The starting design is a 125-residue nanobody modelled against a RelE/StbE family addiction module toxin from Cytophagales, or possibly one domain of it.

Target: MNLYKITITRSASKELKKLPRKVNNQLIPLIKGLAIDPRPASSSKLRGNNQYWRIRSGNYRIIYSIDDHVQIIDIIKIGHRKDVYRD

Starting nanobody: QVQLVESGGGLVQTGGSLRLSCAASGRTFSRFIMGWFRQAPGKEREFVSSISSNDGSTFYANSVKGRFTISRDNAKNTVYLQMNSLKAEDTAVYYCAATLIRGDVIGDGNLYMYWGQGTQVTVSS

Modelled complex:
Amino acid sequence: MNLYKITITRSASKELKKLPRKVNNQLIPLIKGLAIDPRPASSSKLRGNNQYWRIRSGNYRIIYSIDDHVQIIDIIKIGHRKDVYRD
Amino acid sequence: QVQLVESGGGLVQTGGSLRLSCAASGRTFSRFIMGWFRQAPGKEREFVSSISSNDGSTFYANSVKGRFTISRDNAKNTVYLQMNSLKAEDTAVYYCAATLIRGDVIGDGNLYMYWGQGTQVTVSS
Repeated sequence: MNLYKITITRSASKELKKLPRKVNNQLIPLIKGLAIDPRPASSSKLRGNNQYWRIRSGNYRIIYSIDDHVQIIDIIKIGHRKDVYRD
Repeated sequence: QVQLVESGGGLVQTGGSLRLSCAASGRTFSRFIMGWFRQAPGKEREFVSSISSNDGSTFYANSVKGRFTISRDNAKNTVYLQMNSLKAEDTAVYYCAATLIRGDVIGDGNLYMYWGQGTQVTVSS
């Protein structure tokens, strides 16, 4: 059993707080689940970046990285699919 | 899975002190951020304090800063809340909680993964 620590970046935490409560309640269980399973079935690796993964949930995305060596997940970005890929 | 059991609640006079304990079961206690939350009747559950897993950093709600002290003993799988200079507004059910999620969201109860059943603290005049 691998328990990963999860860090949410300041930017991602701000985006999570802005989301409608229903969407927030939809996404939080997915974030918690990463501590137990960093690569759930709903996830996929992003093209062009070997470090970043994505969970899709409706029109929303969670962008995160996995470091298996130290068992840490960084939640980088959370948002609507139209917005989440903009820097 | 983690089970959390609070103890040490009770009735205390204004100005008094009380020490809460939270015993954790499970193998990975030292990895968790531990927190205390409280809920007064008719109010939303609110953040009280947290203590980090890695460096022992502590955070406090403004309403308790200077009066409450959180600490942890990883050898005993226990977190404590020393409550001094108690006020009537501290009356609540106090909950212990644990999470592996860190960042400036520590005060957000929705991001805590495991919760105790609560212990009642009553502060009387």

Numbering runs sequentially along each chain, without an antibody scheme. CDR3 supplies most of the interface: its residues 100 and 102 form backbone hydrogen bonds with a target strand at I6 and I8, and its residues 110 to 113 lie against a target helix bearing I28 and K32. CDR1 meets the target's L3 loop.

Every structure and binding outcome here is computed; none is measured. Each step edits the template, the best design so far, and is compared with it.

## Step 1: G103->K

G103, in CDR3, only grazes target I8. What does a lysine do here?

Prediction: Affinity falls, and the template stays. K103 lands near target K17, so repulsion between positive charges is a likely cause.

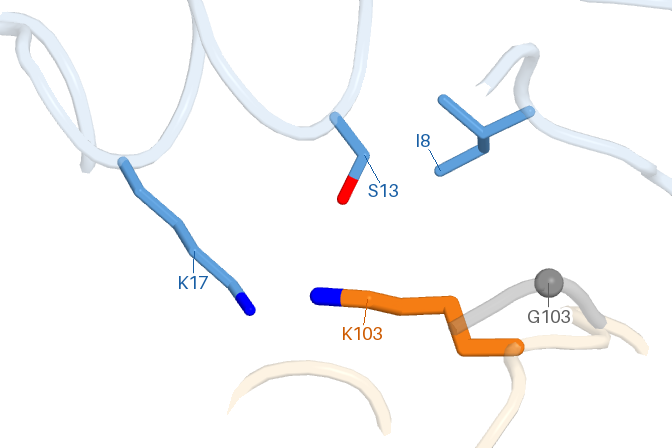
G103->K near target I8, S13 and K17, with the old residue gray, the new one orange and target residues blue. Here and below, any dashes link polar atoms that lie close in one sampled model; the text follows the consensus of the predictions, so the two can differ.

## Step 2: L100->I and Y112->S

L100 rests on target L3 and pairs its backbone with target I6. Y112's backbone hydrogen-bonds to target K32. How does CDR3 take both edits?

Prediction: The pair greatly destabilizes the complex and is dropped. No reliable binding arrangement emerges, and neither edit can be blamed individually.

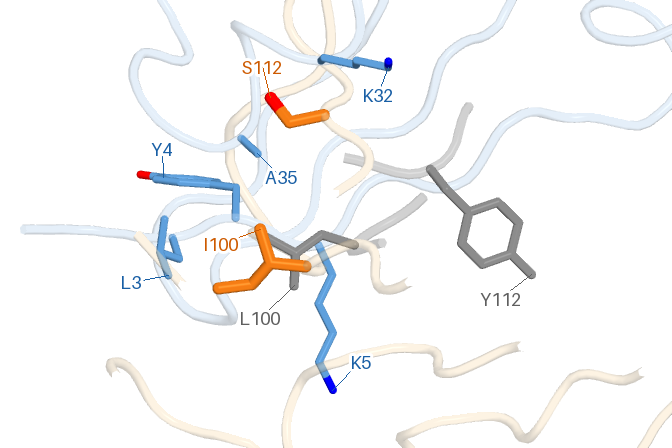
L100->I and Y112->S, overlaid on the earlier pose, with target L3, K5 and K32.

## Step 3: I101->L

I101, in CDR3, nestles among target I6, I8 and K32. Is its isomer interchangeable with it?

Prediction: The loss is large, and I101 stays. The variant cannot be placed confidently. Isoleucine branches closer to the backbone than leucine, a shape that may suit this space between strand and helix.

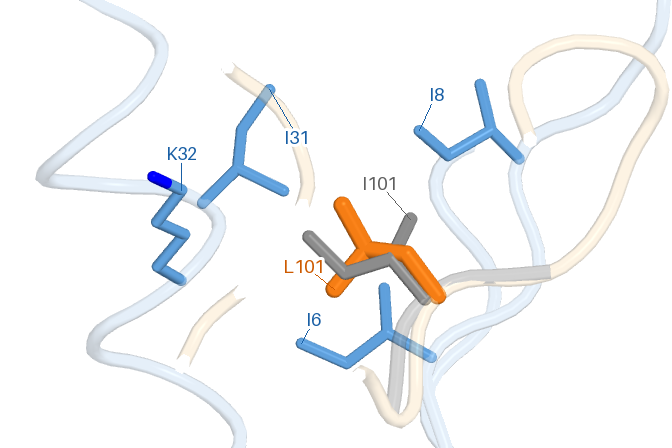
I101->L among target I6, I8, I31 and K32.

## Step 4: L100->Y

An aromatic ring replaces the leucine lying against target L3. What follows?

Prediction: The edit is very harmful and is discarded. The binding mode becomes uncertain, perhaps because a broad, rigid ring fits poorly beside the paired backbones.

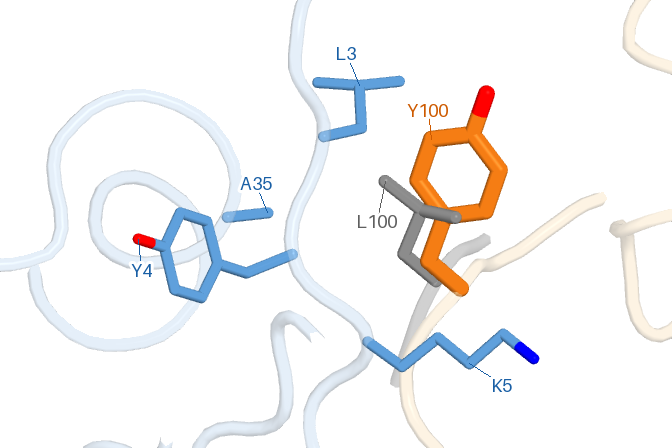
L100->Y beside target L3, K5 and A35.

## Step 5: L100->R

The same leucine, on target L3, now becomes long and charged. How does arginine compare?

Prediction: It underperforms in silico, so leucine remains. R100 keeps the contact with target L3 and the backbone bond to I6, and also reaches K5. Its flexible stem may partly imitate leucine while bringing unwelcome positive charge near that lysine.

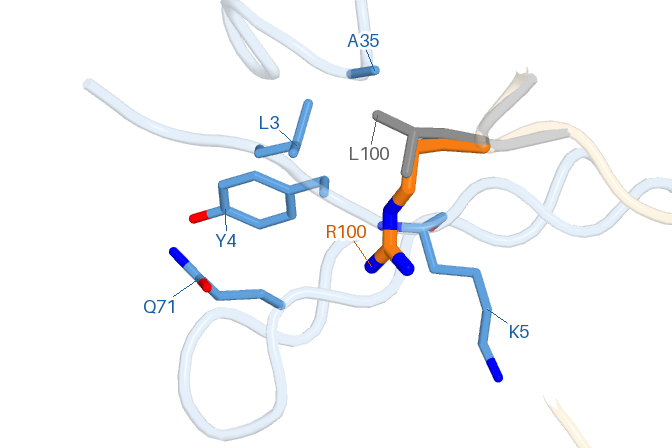
L100->R beside target L3, K5 and A35.

## Step 6: Y112->H

Y112 bonds to target K32 through its backbone. Can a smaller ring stand in?

Prediction: Affinity falls sharply, leaving the template unchanged. No dependable pose is found. A backbone bond does not explain this sensitivity; the tyrosine might support the shape of CDR3.

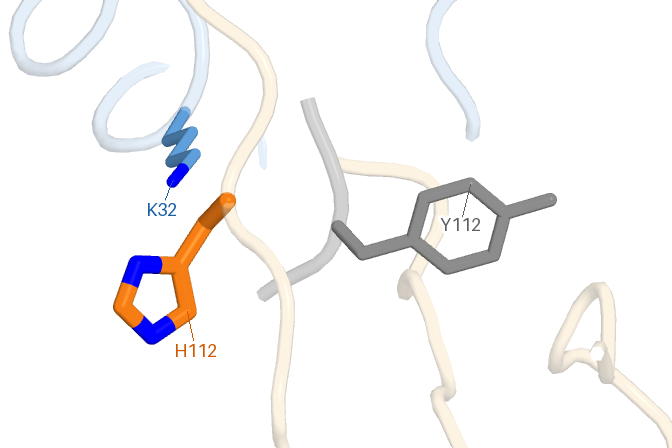
Y112->H, overlaid on the earlier pose, beside target K32.

## Step 7: N54->Q

N54, in CDR2, just brushes target K5. Does a longer amide matter?

Prediction: The edit is harmless but no improvement, and is not kept. Q54 still only brushes that lysine. Elsewhere, binder L100 gains contact with target K5, while binder T28 leaves target L3.

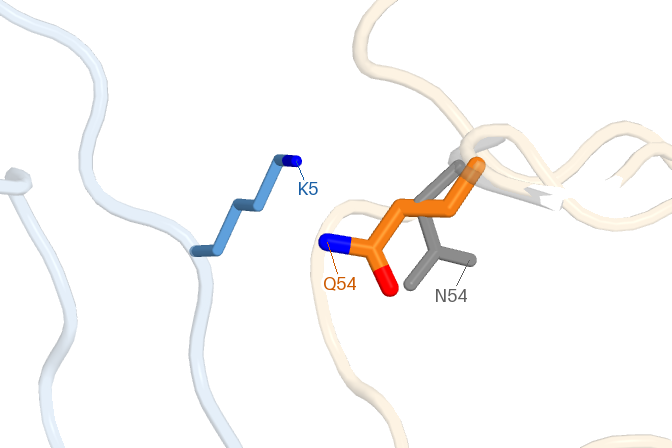
N54->Q near target K5.

## Step 8: I101->P and L111->W

In CDR3, I101 touches target I6, I8 and K32, and L111 leans on target I28. What do proline and tryptophan bring?

Prediction: Together they cause a large loss and are set aside. No trustworthy pose results. Proline could distort the strand pairing, or tryptophan could crowd the helix, but their effects cannot be separated.

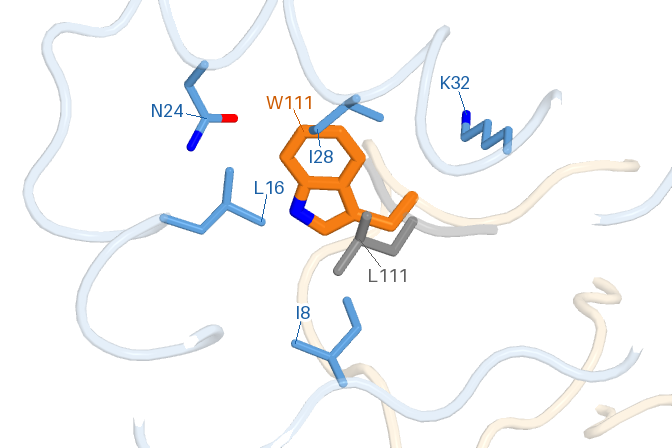
L111->W, overlaid on the earlier pose, with target I8, L16 and I28.

## Step 9: R102->E

R102, in CDR3, pairs its backbone with target I6 and I8, touches T7 and sits near the positive K5. What does reversing its charge do?

Prediction: Affinity rises, and this becomes the template. E102 keeps the backbone bonds but not the contact with target T7. Binder S53 gains a hydrogen bond to target K5, while binder T28 leaves target L3. Relief of charge repulsion may contribute.

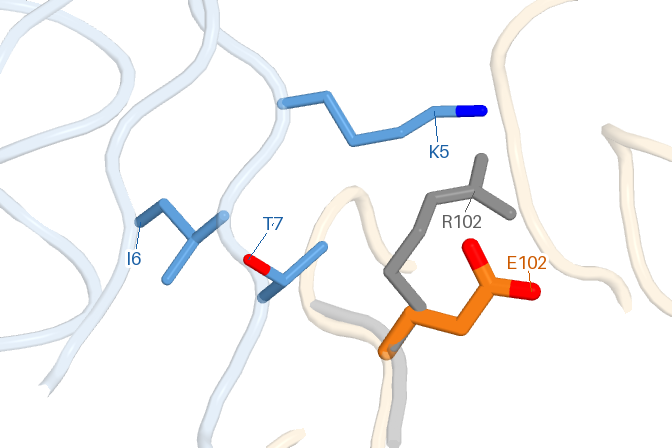
R102->E beside target K5, I6 and T7.

## Step 10: F32->W and L100->A

The binder's F32, in CDR1, skims target L3, which L100 also touches. What happens when one grows and the other shrinks?

Prediction: The combination destabilizes the complex and is not adopted. Both new residues contact target L3, and the backbone bond to I6 survives. Alanine may bury too little surface, though tryptophan could also be responsible.

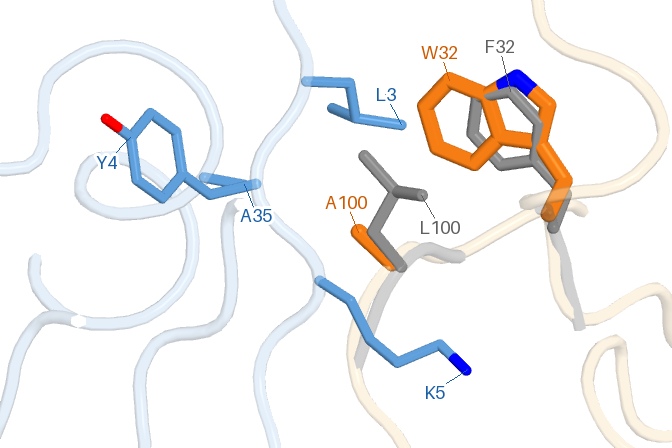
L100->A and F32->W around target L3, Y4 and K5.

## Step 11: R31->L and N110->D

R31, in CDR1, now only lightly touches target L3, Y4, K5 and Q71. N110, in CDR3, bonds through its backbone to target K32. Both edits lower the binder's net charge; with what effect?

Prediction: There is a gain, and both edits join the template. D110 keeps the backbone bond and forms a salt bridge with target R21, while L31 stays peripheral. Binder T28 and F32 settle onto target L3, and binder L100 reaches target A35. Better charge matching with a basic target is plausible, but neither edit is tested alone.

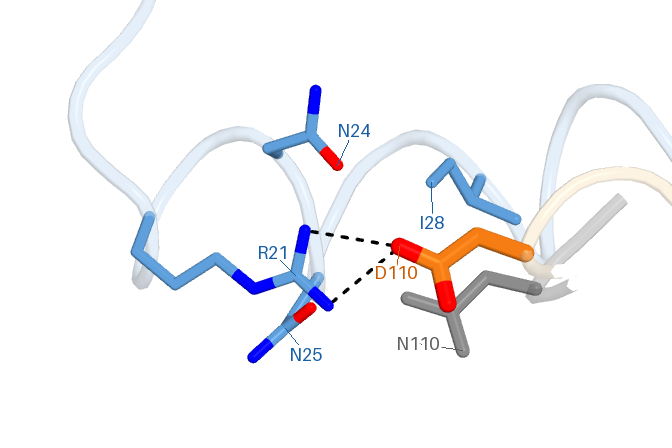
N110->D near target R21, N24 and I28.

## Step 12: V105->G and M113->L

In CDR3, V105 rests against target S13, and M113 against target K32. How do glycine and leucine fare?

Prediction: They badly underperform in silico and are dropped. G105 nearly loses target S13, L113 still meets target K32, and binder D110 gains target I28. Glycine may loosen the loop, but leucine's share of the loss is unknown.

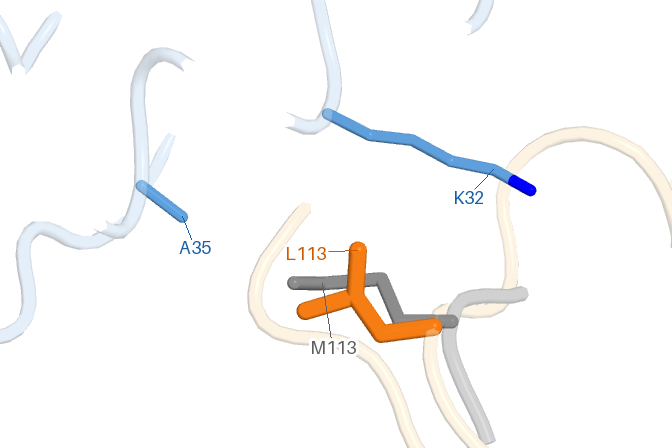
M113->L beside target K32 and A35.

## Step 13: L111->F

L111 lies against the target helix at I28. What does a phenyl ring change?

Prediction: The edit stabilizes the complex and is carried forward. F111 spans target I8, L16 and I28, probably filling this hydrophobic patch more fully. The binder's D104, D110 and M113 also gain contacts, with target S13, I28 and A35 respectively.

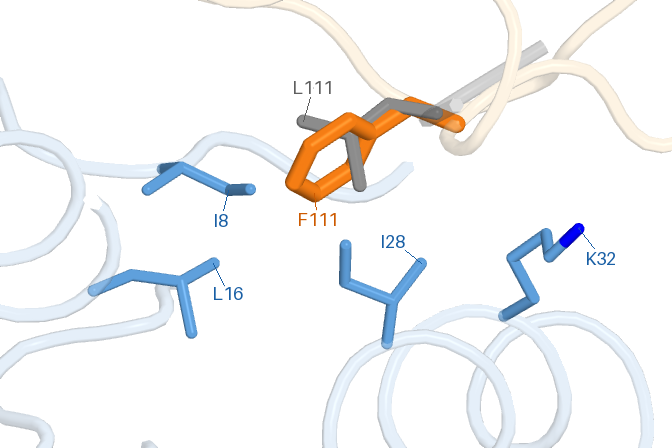
L111->F among target I8, L16, I28 and K32.

## Step 14: Y112->E

Y112's backbone still bonds to target K32. How does an acid do near that lysine?

Prediction: It is severely harmful, so tyrosine stays. The model finds no convincing placement. As with histidine, the contacts offer no explanation, though a structural role for tyrosine would fit.

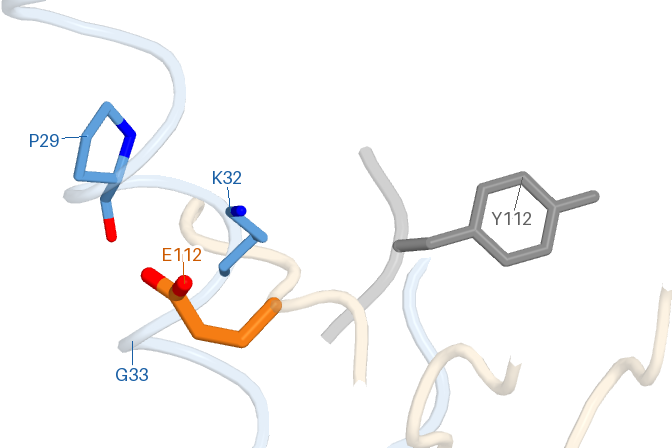
Y112->E, overlaid on the earlier pose, with target P29, K32 and G33.

## Step 15: E102->R

E102 now forms a salt bridge with target K5, alongside its backbone bonds to I6 and I8. What does restoring arginine do?

Prediction: Affinity is about unchanged, and E102 stays. The backbone bonds persist, although like charges meet again, binder S53 loses target K5 and binder D110 loses target I28. Glutamate's earlier advantage therefore seems modest or dependent on context.

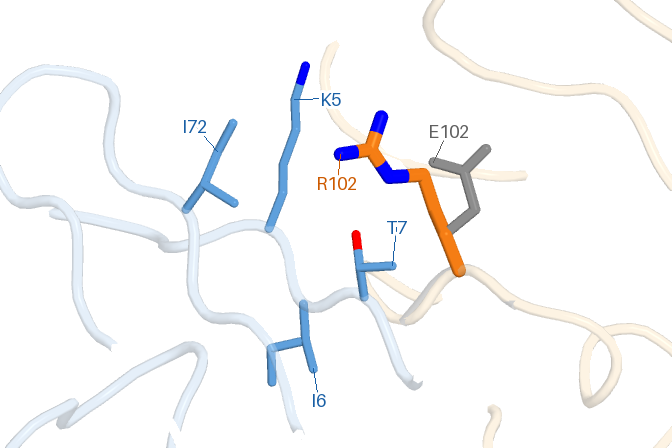
E102->R beside target K5, I6 and T7.

## Step 16: T28->I

The binder's T28, in CDR1, touches target L3. Does a more hydrophobic side chain make a difference?

Prediction: The edit is neutral and is not kept. I28 of the binder makes no lasting target contact, suggesting that this position contributes little.

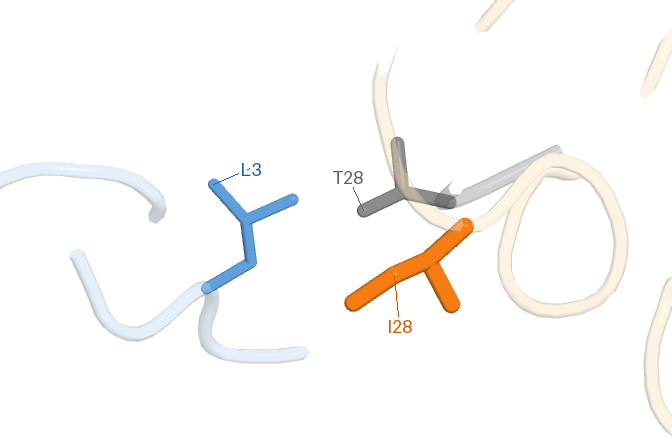
T28->I near target L3.

## What the target wants

The best design comes from step 13 and carries R31->L, R102->E, N110->D and L111->F. Its modelled interface is confident, and it far outperforms the start in silico.

Final nanobody: QVQLVESGGGLVQTGGSLRLSCAASGRTFSLFIMGWFRQAPGKEREFVSSISSNDGSTFYANSVKGRFTISRDNAKNTVYLQMNSLKAEDTAVYYCAATLIEGDVIGDGDFYMYWGQGTQVTVSS

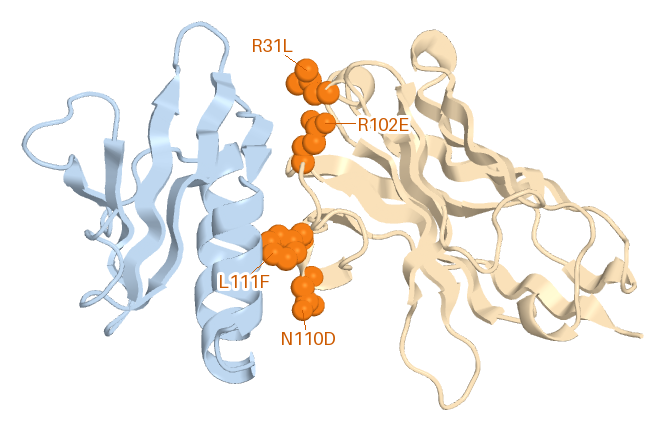
The final complex, target pale blue and binder pale orange, with side chains that differ from the start as orange spheres.

The predictions favor a CDR3 whose backbone pairs with target I6 and I8 and bonds to K32, supported by well-fitted hydrophobic side chains. That means binder L100 against target L3, K5 and A35, binder I101 among target I6, I8 and K32, and binder F111 across target I8, L16 and I28. They also favor keeping Y112 and, less certainly, V105 and M113.

Around this core, less positive charge is generally preferred, with caveats: E102 helps in only one template, and D110's salt bridge is absent from the final model. Binder positions 28 and 54 tolerate the edits tried. The predictions argue against lysine at binder position 103, tyrosine or arginine at 100, histidine or glutamate at 112, and even the seemingly mild swap to leucine at 101.